An arginine projects from a loop at one end of the site, able to offer a partner both its positive charge and the hydrogen-bonding groups of its backbone. It belongs to the target, a Clostridial hydrophobic W protein from Eubacterium sp. AF22-8LB, of which this sequence may be one domain.

Target: MSGTSGQSKRLEAIQIKLTGQVANEYDVYYRVHCQNFGWLGWAKNGESSGSEGHSRRLEAIQICLVPKGQKAPGNTNNAFYKK

The starting design, a 68-residue minibinder: DDNIRLEVILKGGSKKAKRKVAGKLIEALGDEEKAEVEEEGDDLIVRFVMPRRKAKLNITIDLSDVED

The predicted pose of the binder on its target:
Amino acid sequence: MSGTSGQSKRLEAIQIKLTGQVANEYDVYYRVHCQNFGWLGWAKNGESSGSEGHSRRLEAIQICLVPKGQKAPGNTNNAFYKK
Amino acid sequence: DDNIRLEVILKGGSKKAKRKVAGKLIEALGDEEKAEVEEEGDDLIVRFVMPRRKAKLNITIDLSDVED
Repeated sequence: MSGTSGQSKRLEAIQIKLTGQVANEYDVYYRVHCQNFGWLGWAKNGESSGSEGHSRRLEAIQICLVPKGQKAPGNTNNAFYKK
Repeated sequence: DDNIRLEVILKGGSKKAKRKVAGKLIEALGDEEKAEVEEEGDDLIVRFVMPRRKAKLNITIDLSDVED
């Protein structure tokens, strides 16, 4: 079944996590550029990045693995907007 | 094992859009031989292995060419 055109939900959120033993060595940080919202804050380790209920398409994704014990690449506020 | 395993969940949009984004993620971060793609409801779940050498990178993936 194909999706609906023009009226359907957009790809609007992403979750990324590491698995296995190596997940104990790194945090995965990621953020998205949302249509009209701009770059959101950094999410990590399975947290949602993007939006829900806003129909704002994701325009870009940034991903950065950071060794545990090091700080986030930037501001972590407002990583996800739920309507 | 010197590789990193990622699980990515893509939410919303068409199957075509999600699969295109999955391909971009695997190409930028992963190793195509080891990617698994699973559909679960309206989500696309992508599991792949990233070589540890890429862990140092800050990677930006442009989605401007992805249609709904």

All structures and outcomes here are computed, and none comes from a binding measurement.

That arginine is target Arg10. The binder's first strand pairs with target residues 12 to 19, and its fourth strand and following loop with target residues 59 to 63. Each mutant carries two replacements in the binder and is compared with the parent, the best design so far. Residues are the binder's unless marked as the target's.

## Mutant 1

Swapped into the starting design, Arg5→His and Ser64→Lys boost predicted binding. His5, in the first strand, keeps the backbone hydrogen bond to target Thr19 and now also rests against it. Loop residue Lys64 lies along target Glu59, which serine hardly reached. Either contact may help, and this mutant becomes the parent.

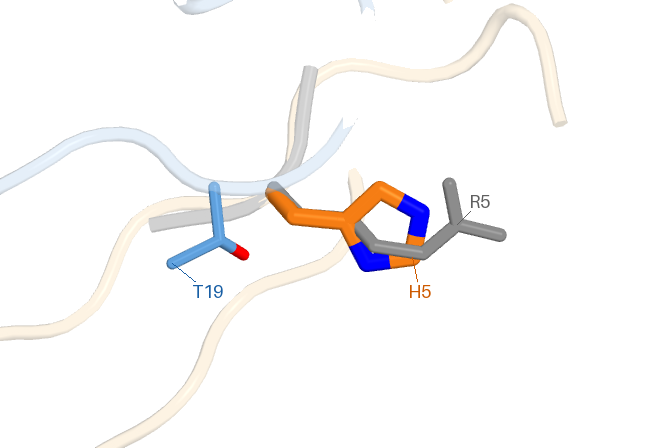
Arg5→His beside target Thr19, with the old side chain gray, the new one orange and the target blue. Here and below, any dashes link polar atoms that lie close in one sampled model; the text counts only contacts that most of the models share.

## Mutant 2

Once Ile9→Thr and Ile59→Val are made, the modelled interaction is about as strong as the parent's. Both strand positions retain their backbone bonds, to target Gln15 and Ile63 respectively. The smaller threonine loses side-chain contact with target Gln15, apparently at little cost. Neither replacement is kept.

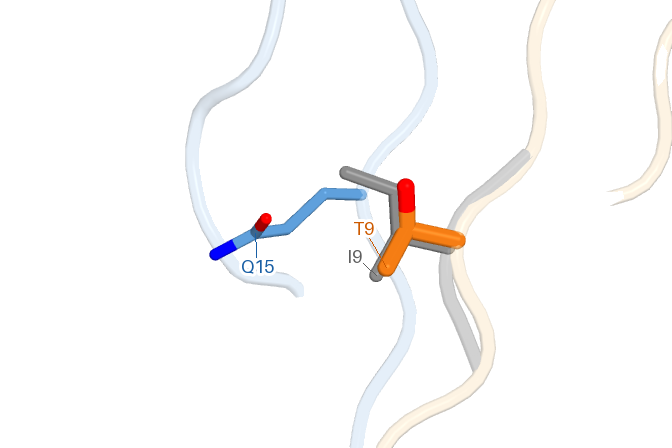
Ile9→Thr beside target Gln15.

## Mutant 3

With Val8→Ile and Ile9→Thr, the predicted complex seems about as tightly bound. Ile8 meets target Ile16 as valine did, so its extra carbon brings no evident gain, while Thr9 again keeps only the backbone bond. The parent stays.

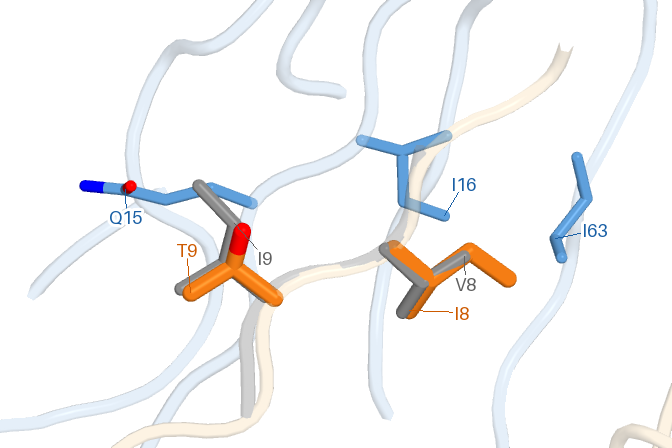
Val8→Ile and Ile9→Thr with target Gln15, Ile16 and Ile63.

## Mutant 4

With His5→Leu and Gly12→Thr, the binder is predicted to hold the target far less firmly. Leu5 preserves the contacts with target Thr19. Thr12 adds hydrogen bonds to the backbone of target Glu12 and Ala13, but Lys11 loses its backbone bond to that glutamate. A β-branched residue may distort this loop, though its effect is not isolated.

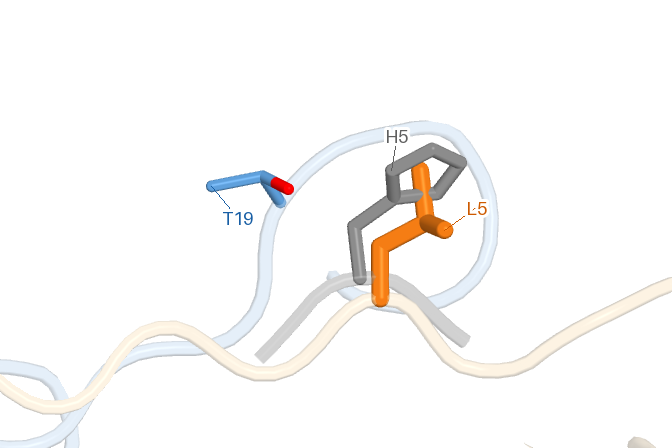
His5→Leu beside target Thr19.

## Mutant 5

Computed engagement of the target by the Glu7→Trp, Arg52→Trp mutant wanes sharply. Trp7 lies against target Lys17 and Thr19, and loop residue Trp52 against target Tyr26, but the salt bridges to target Lys17 and Glu25 vanish. Aromatic bulk seems a poor substitute for at least one of these charged residues.

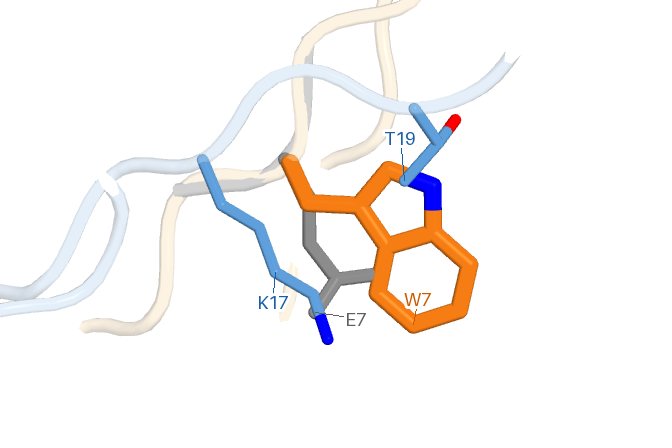
Glu7→Trp with target Lys17 and Thr19.

## Mutant 6

For Leu10→Ala with Lys11→Gln, predicted affinity is compromised. At the end of the first strand, alanine scarcely reaches target Leu11, and helix residue Val21 loses contact with it too. Gln11 keeps its backbone bonds and trades packing for a hydrogen bond to target Gln15. Uncovering the hydrophobic target leucine may contribute to the decline.

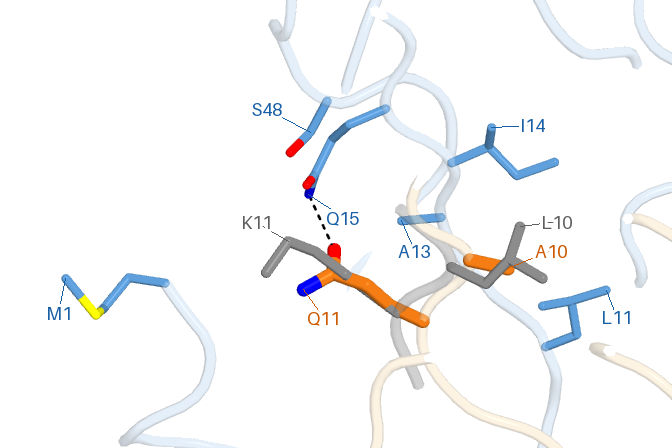
Leu10→Ala and Lys11→Gln near target Leu11, Ala13, Ile14 and Gln15.

## Mutant 7

Introduced into the parent, Arg52→Phe and Ala55→Met impair predicted binding. Phe52 settles against target Val22 and Tyr26, while position 55 shifts from target Tyr26 to Leu65. The salt bridge to target Glu25 is lost again, suggesting that nonpolar contact in this loop does not repay it.

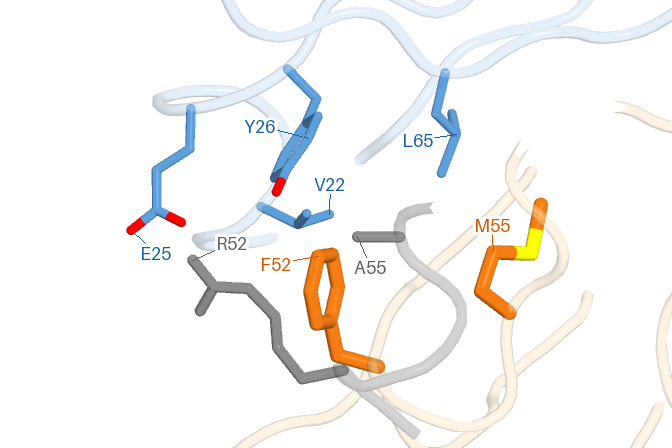
Arg52→Phe and Ala55→Met with target Val22, Glu25, Tyr26 and Leu65.

## Mutant 8

Once Glu7→Asp and Lys64→Leu are made, the computed interaction is essentially preserved. The shorter Asp7 still touches target Lys17 but forms no salt bridge, and Leu64 rests on target Glu59 as lysine did. Neither that bridge nor a positive charge at 64 appears essential. The parent is retained.

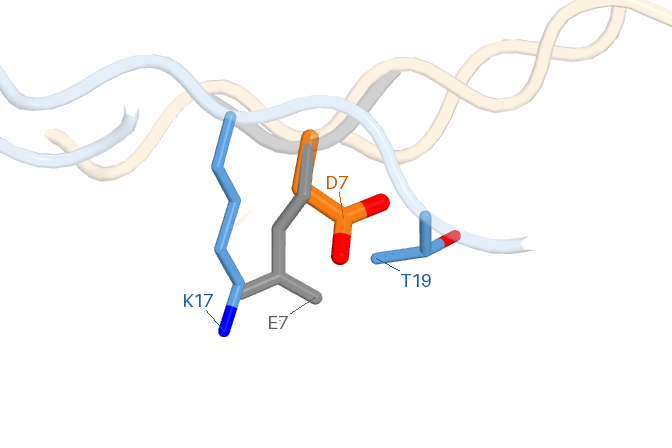
Glu7→Asp with target Lys17 and Thr19.

## Mutant 9

With Gly12→Leu and Leu57→Phe, the modelled complex seems about as tightly bound. Leu12 takes over from Lys11 the backbone bond to target Glu12 and touches target Ala13 and Glu52. Phe57 gains contact with target Ile63 but loses its backbone bond to target Leu65. Gains and losses may cancel, and neither replacement is carried forward.

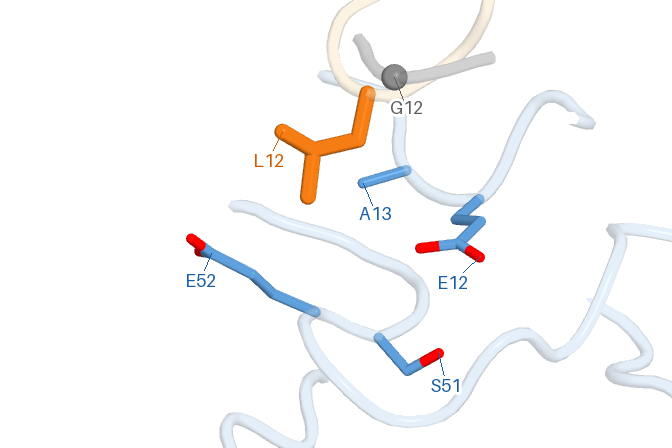
Gly12→Leu with target Glu12, Ala13, Ser51 and Glu52.

## Mutant 10

With Glu67→Gln and Asp68→Gln, the binder is expected to hold the target more firmly. Glu67 only grazed target Arg10, whereas Gln67 nestles against target Arg10 and Leu11. Its backbone bonds to target Arg10 and Arg57, and its side chain to the backbone of target Leu11 and Leu58. Position 68 exchanges a salt bridge with target Arg57 for a backbone hydrogen bond to target Arg10.

An amide, unlike a carboxylate, both donates and accepts hydrogen bonds, which may let the tail dock here. This mutant becomes the parent.

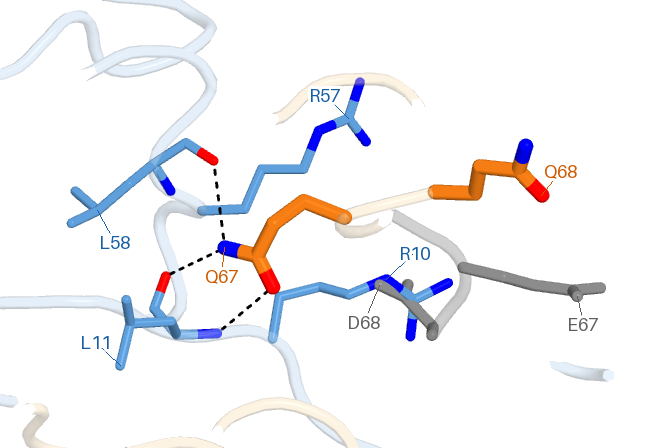
Glu67→Gln and Asp68→Gln with target Arg10, Leu11, Arg57 and Leu58, the old binder overlaid on the new pose.

## Mutant 11

Predicted engagement by the Lys11→Leu, Leu57→Met mutant weakens. Leu11 keeps lysine's contacts and adds target Ile14, but Met57 gives up both packing and backbone pairing with target Leu65. Gln67 also loses its bond to target Arg57. The contacts hint at position 57, although either replacement could be responsible.

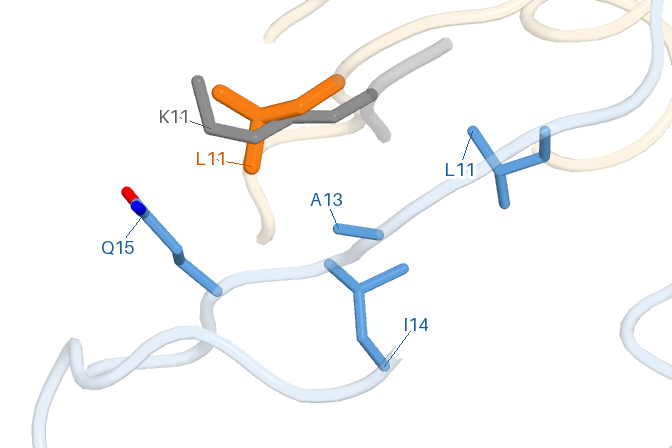
Lys11→Leu with target Leu11, Ala13, Ile14 and Gln15.

## Mutant 12

For Arg52→Glu with Lys64→Val, computed affinity is severely compromised. Val64 still touches target Glu59, but Glu52 finds no lasting partner. A negative charge now replaces the positive one that paired with target Glu25, so repulsion plausibly compounds the loss of the salt bridge.

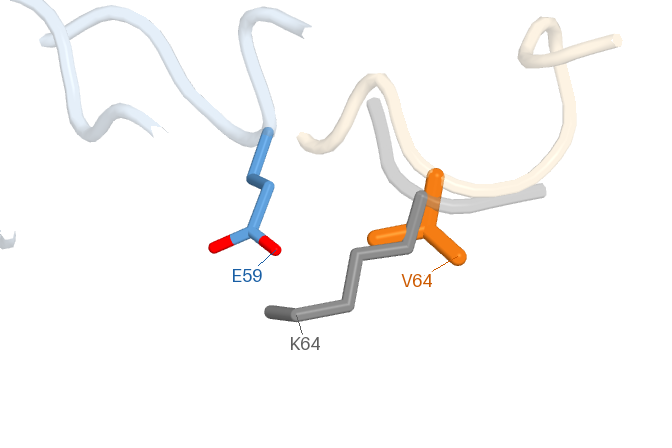
Lys64→Val beside target Glu59.

## Mutant 13

Placed in the parent, Asn3→Gln and Val8→Ala reduce predicted binding. Loop position 3 has little contact in either form. Ala8 falls short of target Ile16, and neighbouring His5, Leu6 and Ile9 each lose some packing. The strand probably needs a larger hydrophobic side chain here to sit snugly.

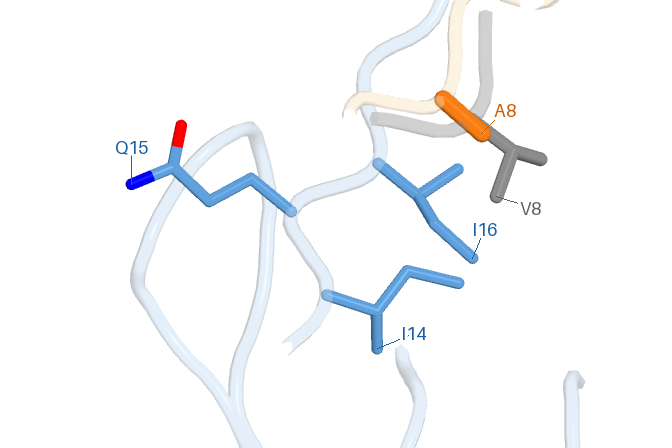
Val8→Ala with target Ile14, Gln15 and Ile16.

## Mutant 14

Once Leu29→Met and Ile59→Val are made, the predicted interaction remains close to the parent's. Helix position 29 goes from marginal contact to no steady contact, while Val59 keeps its backbone bond to target Ile63 and leans against it. Valine again seems adequate in this strand, but the parent stays.

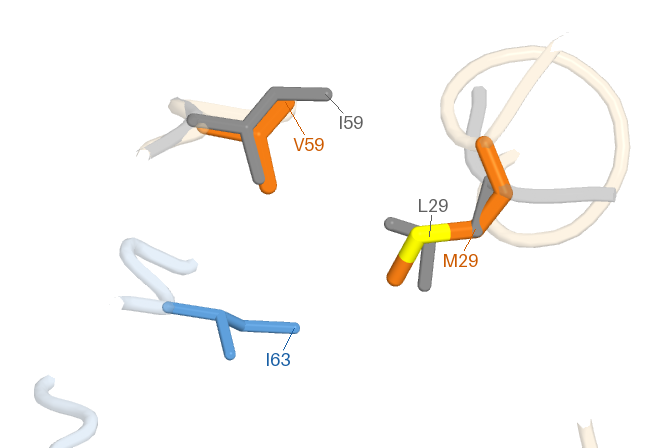
Leu29→Met and Ile59→Val near target Ile63.

## Mutant 15

With Asp43→Glu and Gln67→Glu, the modelled complex seems more loosely bound. Position 43, in the third strand, makes no steady target contact either way. Glu67 forfeits the glutamine's whole network, and Ser14 loses its hydrogen bonds to target Lys9. This supports the inference that the amide at 67 anchors the tail.

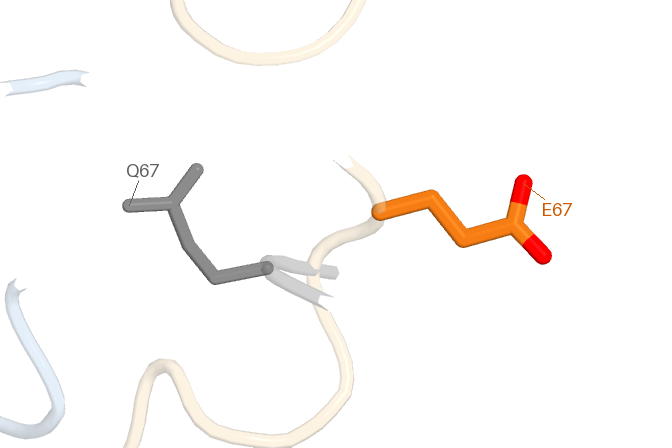
Gln67→Glu, with the old binder overlaid on the new pose.

## Mutant 16

With Lys11→Gly and Asn58→Arg, the binder's predicted hold is far weaker. Position 58 only brushes the target before and after. Gly11 loses the backbone bonds to target Glu12 and Ala13, along with lysine's packing. Flexible glycine is a poor strand former and may let the strand's end fray.

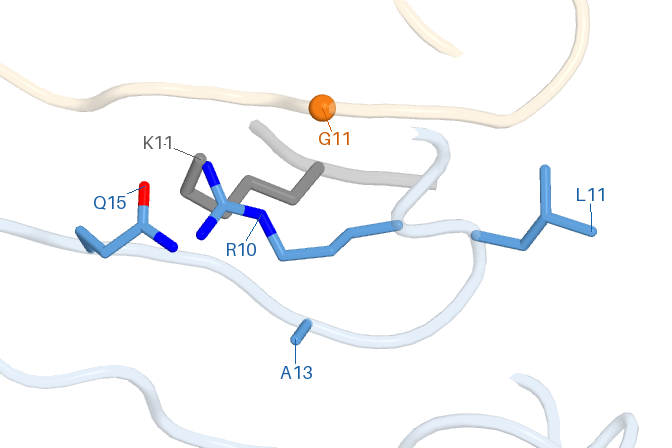
Lys11→Gly with target Arg10, Leu11, Ala13 and Gln15.

## Mutant 17

Modelled engagement by the Lys11→Arg, Gln68→Asp mutant falls steeply. Arg11 conserves the charge yet loses the backbone bonds to target Glu12 and Ala13, and Asp68 no longer bonds to target Arg10. Loosening the strand and tail together may explain the size of the drop.

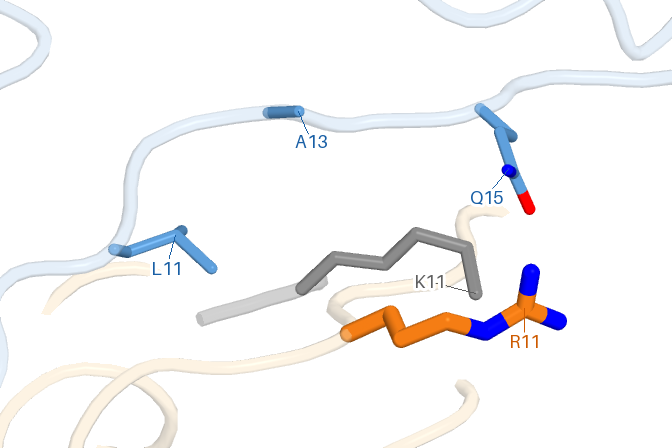
Lys11→Arg with target Leu11, Ala13 and Gln15.

## Mutant 18

For Lys11→Arg with Leu57→Phe, expected affinity is reduced. Phe57 keeps both contacts with target Leu65 and adds target Tyr26, whereas Arg11 retains only the backbone bond to target Ala13. Arginine is thus the likelier cause, suggesting that positive charge alone is insufficient at 11.

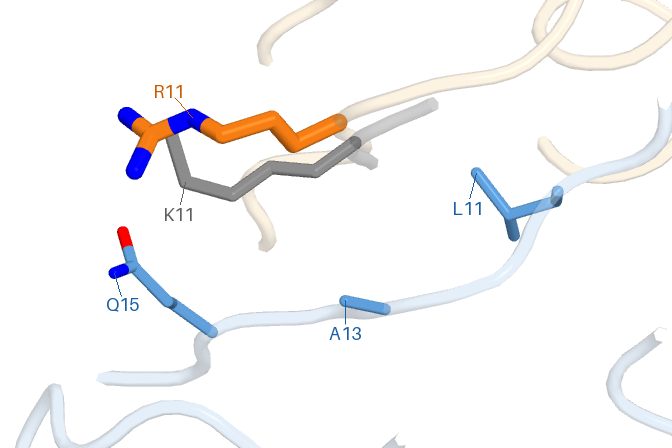
Lys11→Arg near target Leu11, Ala13 and Gln15.

## The resulting design

Mutant 10 is the best overall. It carries Arg5→His, Ser64→Lys, Glu67→Gln and Asp68→Gln, and is predicted to bind far better than the starting design, with a confidently modelled interface.

Its sequence: DDNIHLEVILKGGSKKAKRKVAGKLIEALGDEEKAEVEEEGDDLIVRFVMPRRKAKLNITIDLKDVQQ

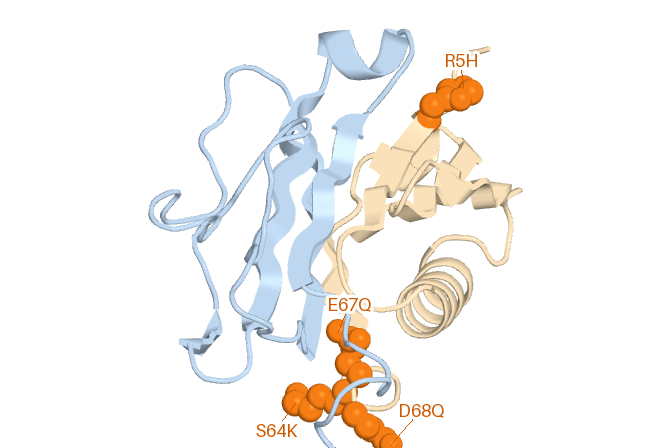
The final complex, with the target pale blue, the binder pale orange and side chains that differ from the start as orange spheres.

The predictions favor a binder that pairs backbone to backbone with two target strands, through positions 5, 7, 9 and 11 on one side and 57, 59, 61 and 63 on the other. Hydrophobic side chains support this pairing: valine or isoleucine at 8 against target Ile16, Leu10 against target Leu11, and Leu57 against target Leu65. Among polar residues, they favor Lys11 across target Ala13 and Gln15, Arg52 opposite target Glu25, and glutamines at 67 and 68 beside target Arg10. His5 and Lys64 help as a pair, though leucine also serves at 64, and Asp7, Thr9 and Val59 are tolerated.

Because replacements come in pairs, individual preferences remain inferences. The likeliest things to avoid are alanine at 8 or 10, threonine at 12, an aromatic or acidic residue at 52, glutamate at 67, and exchanging Lys11, even for arginine.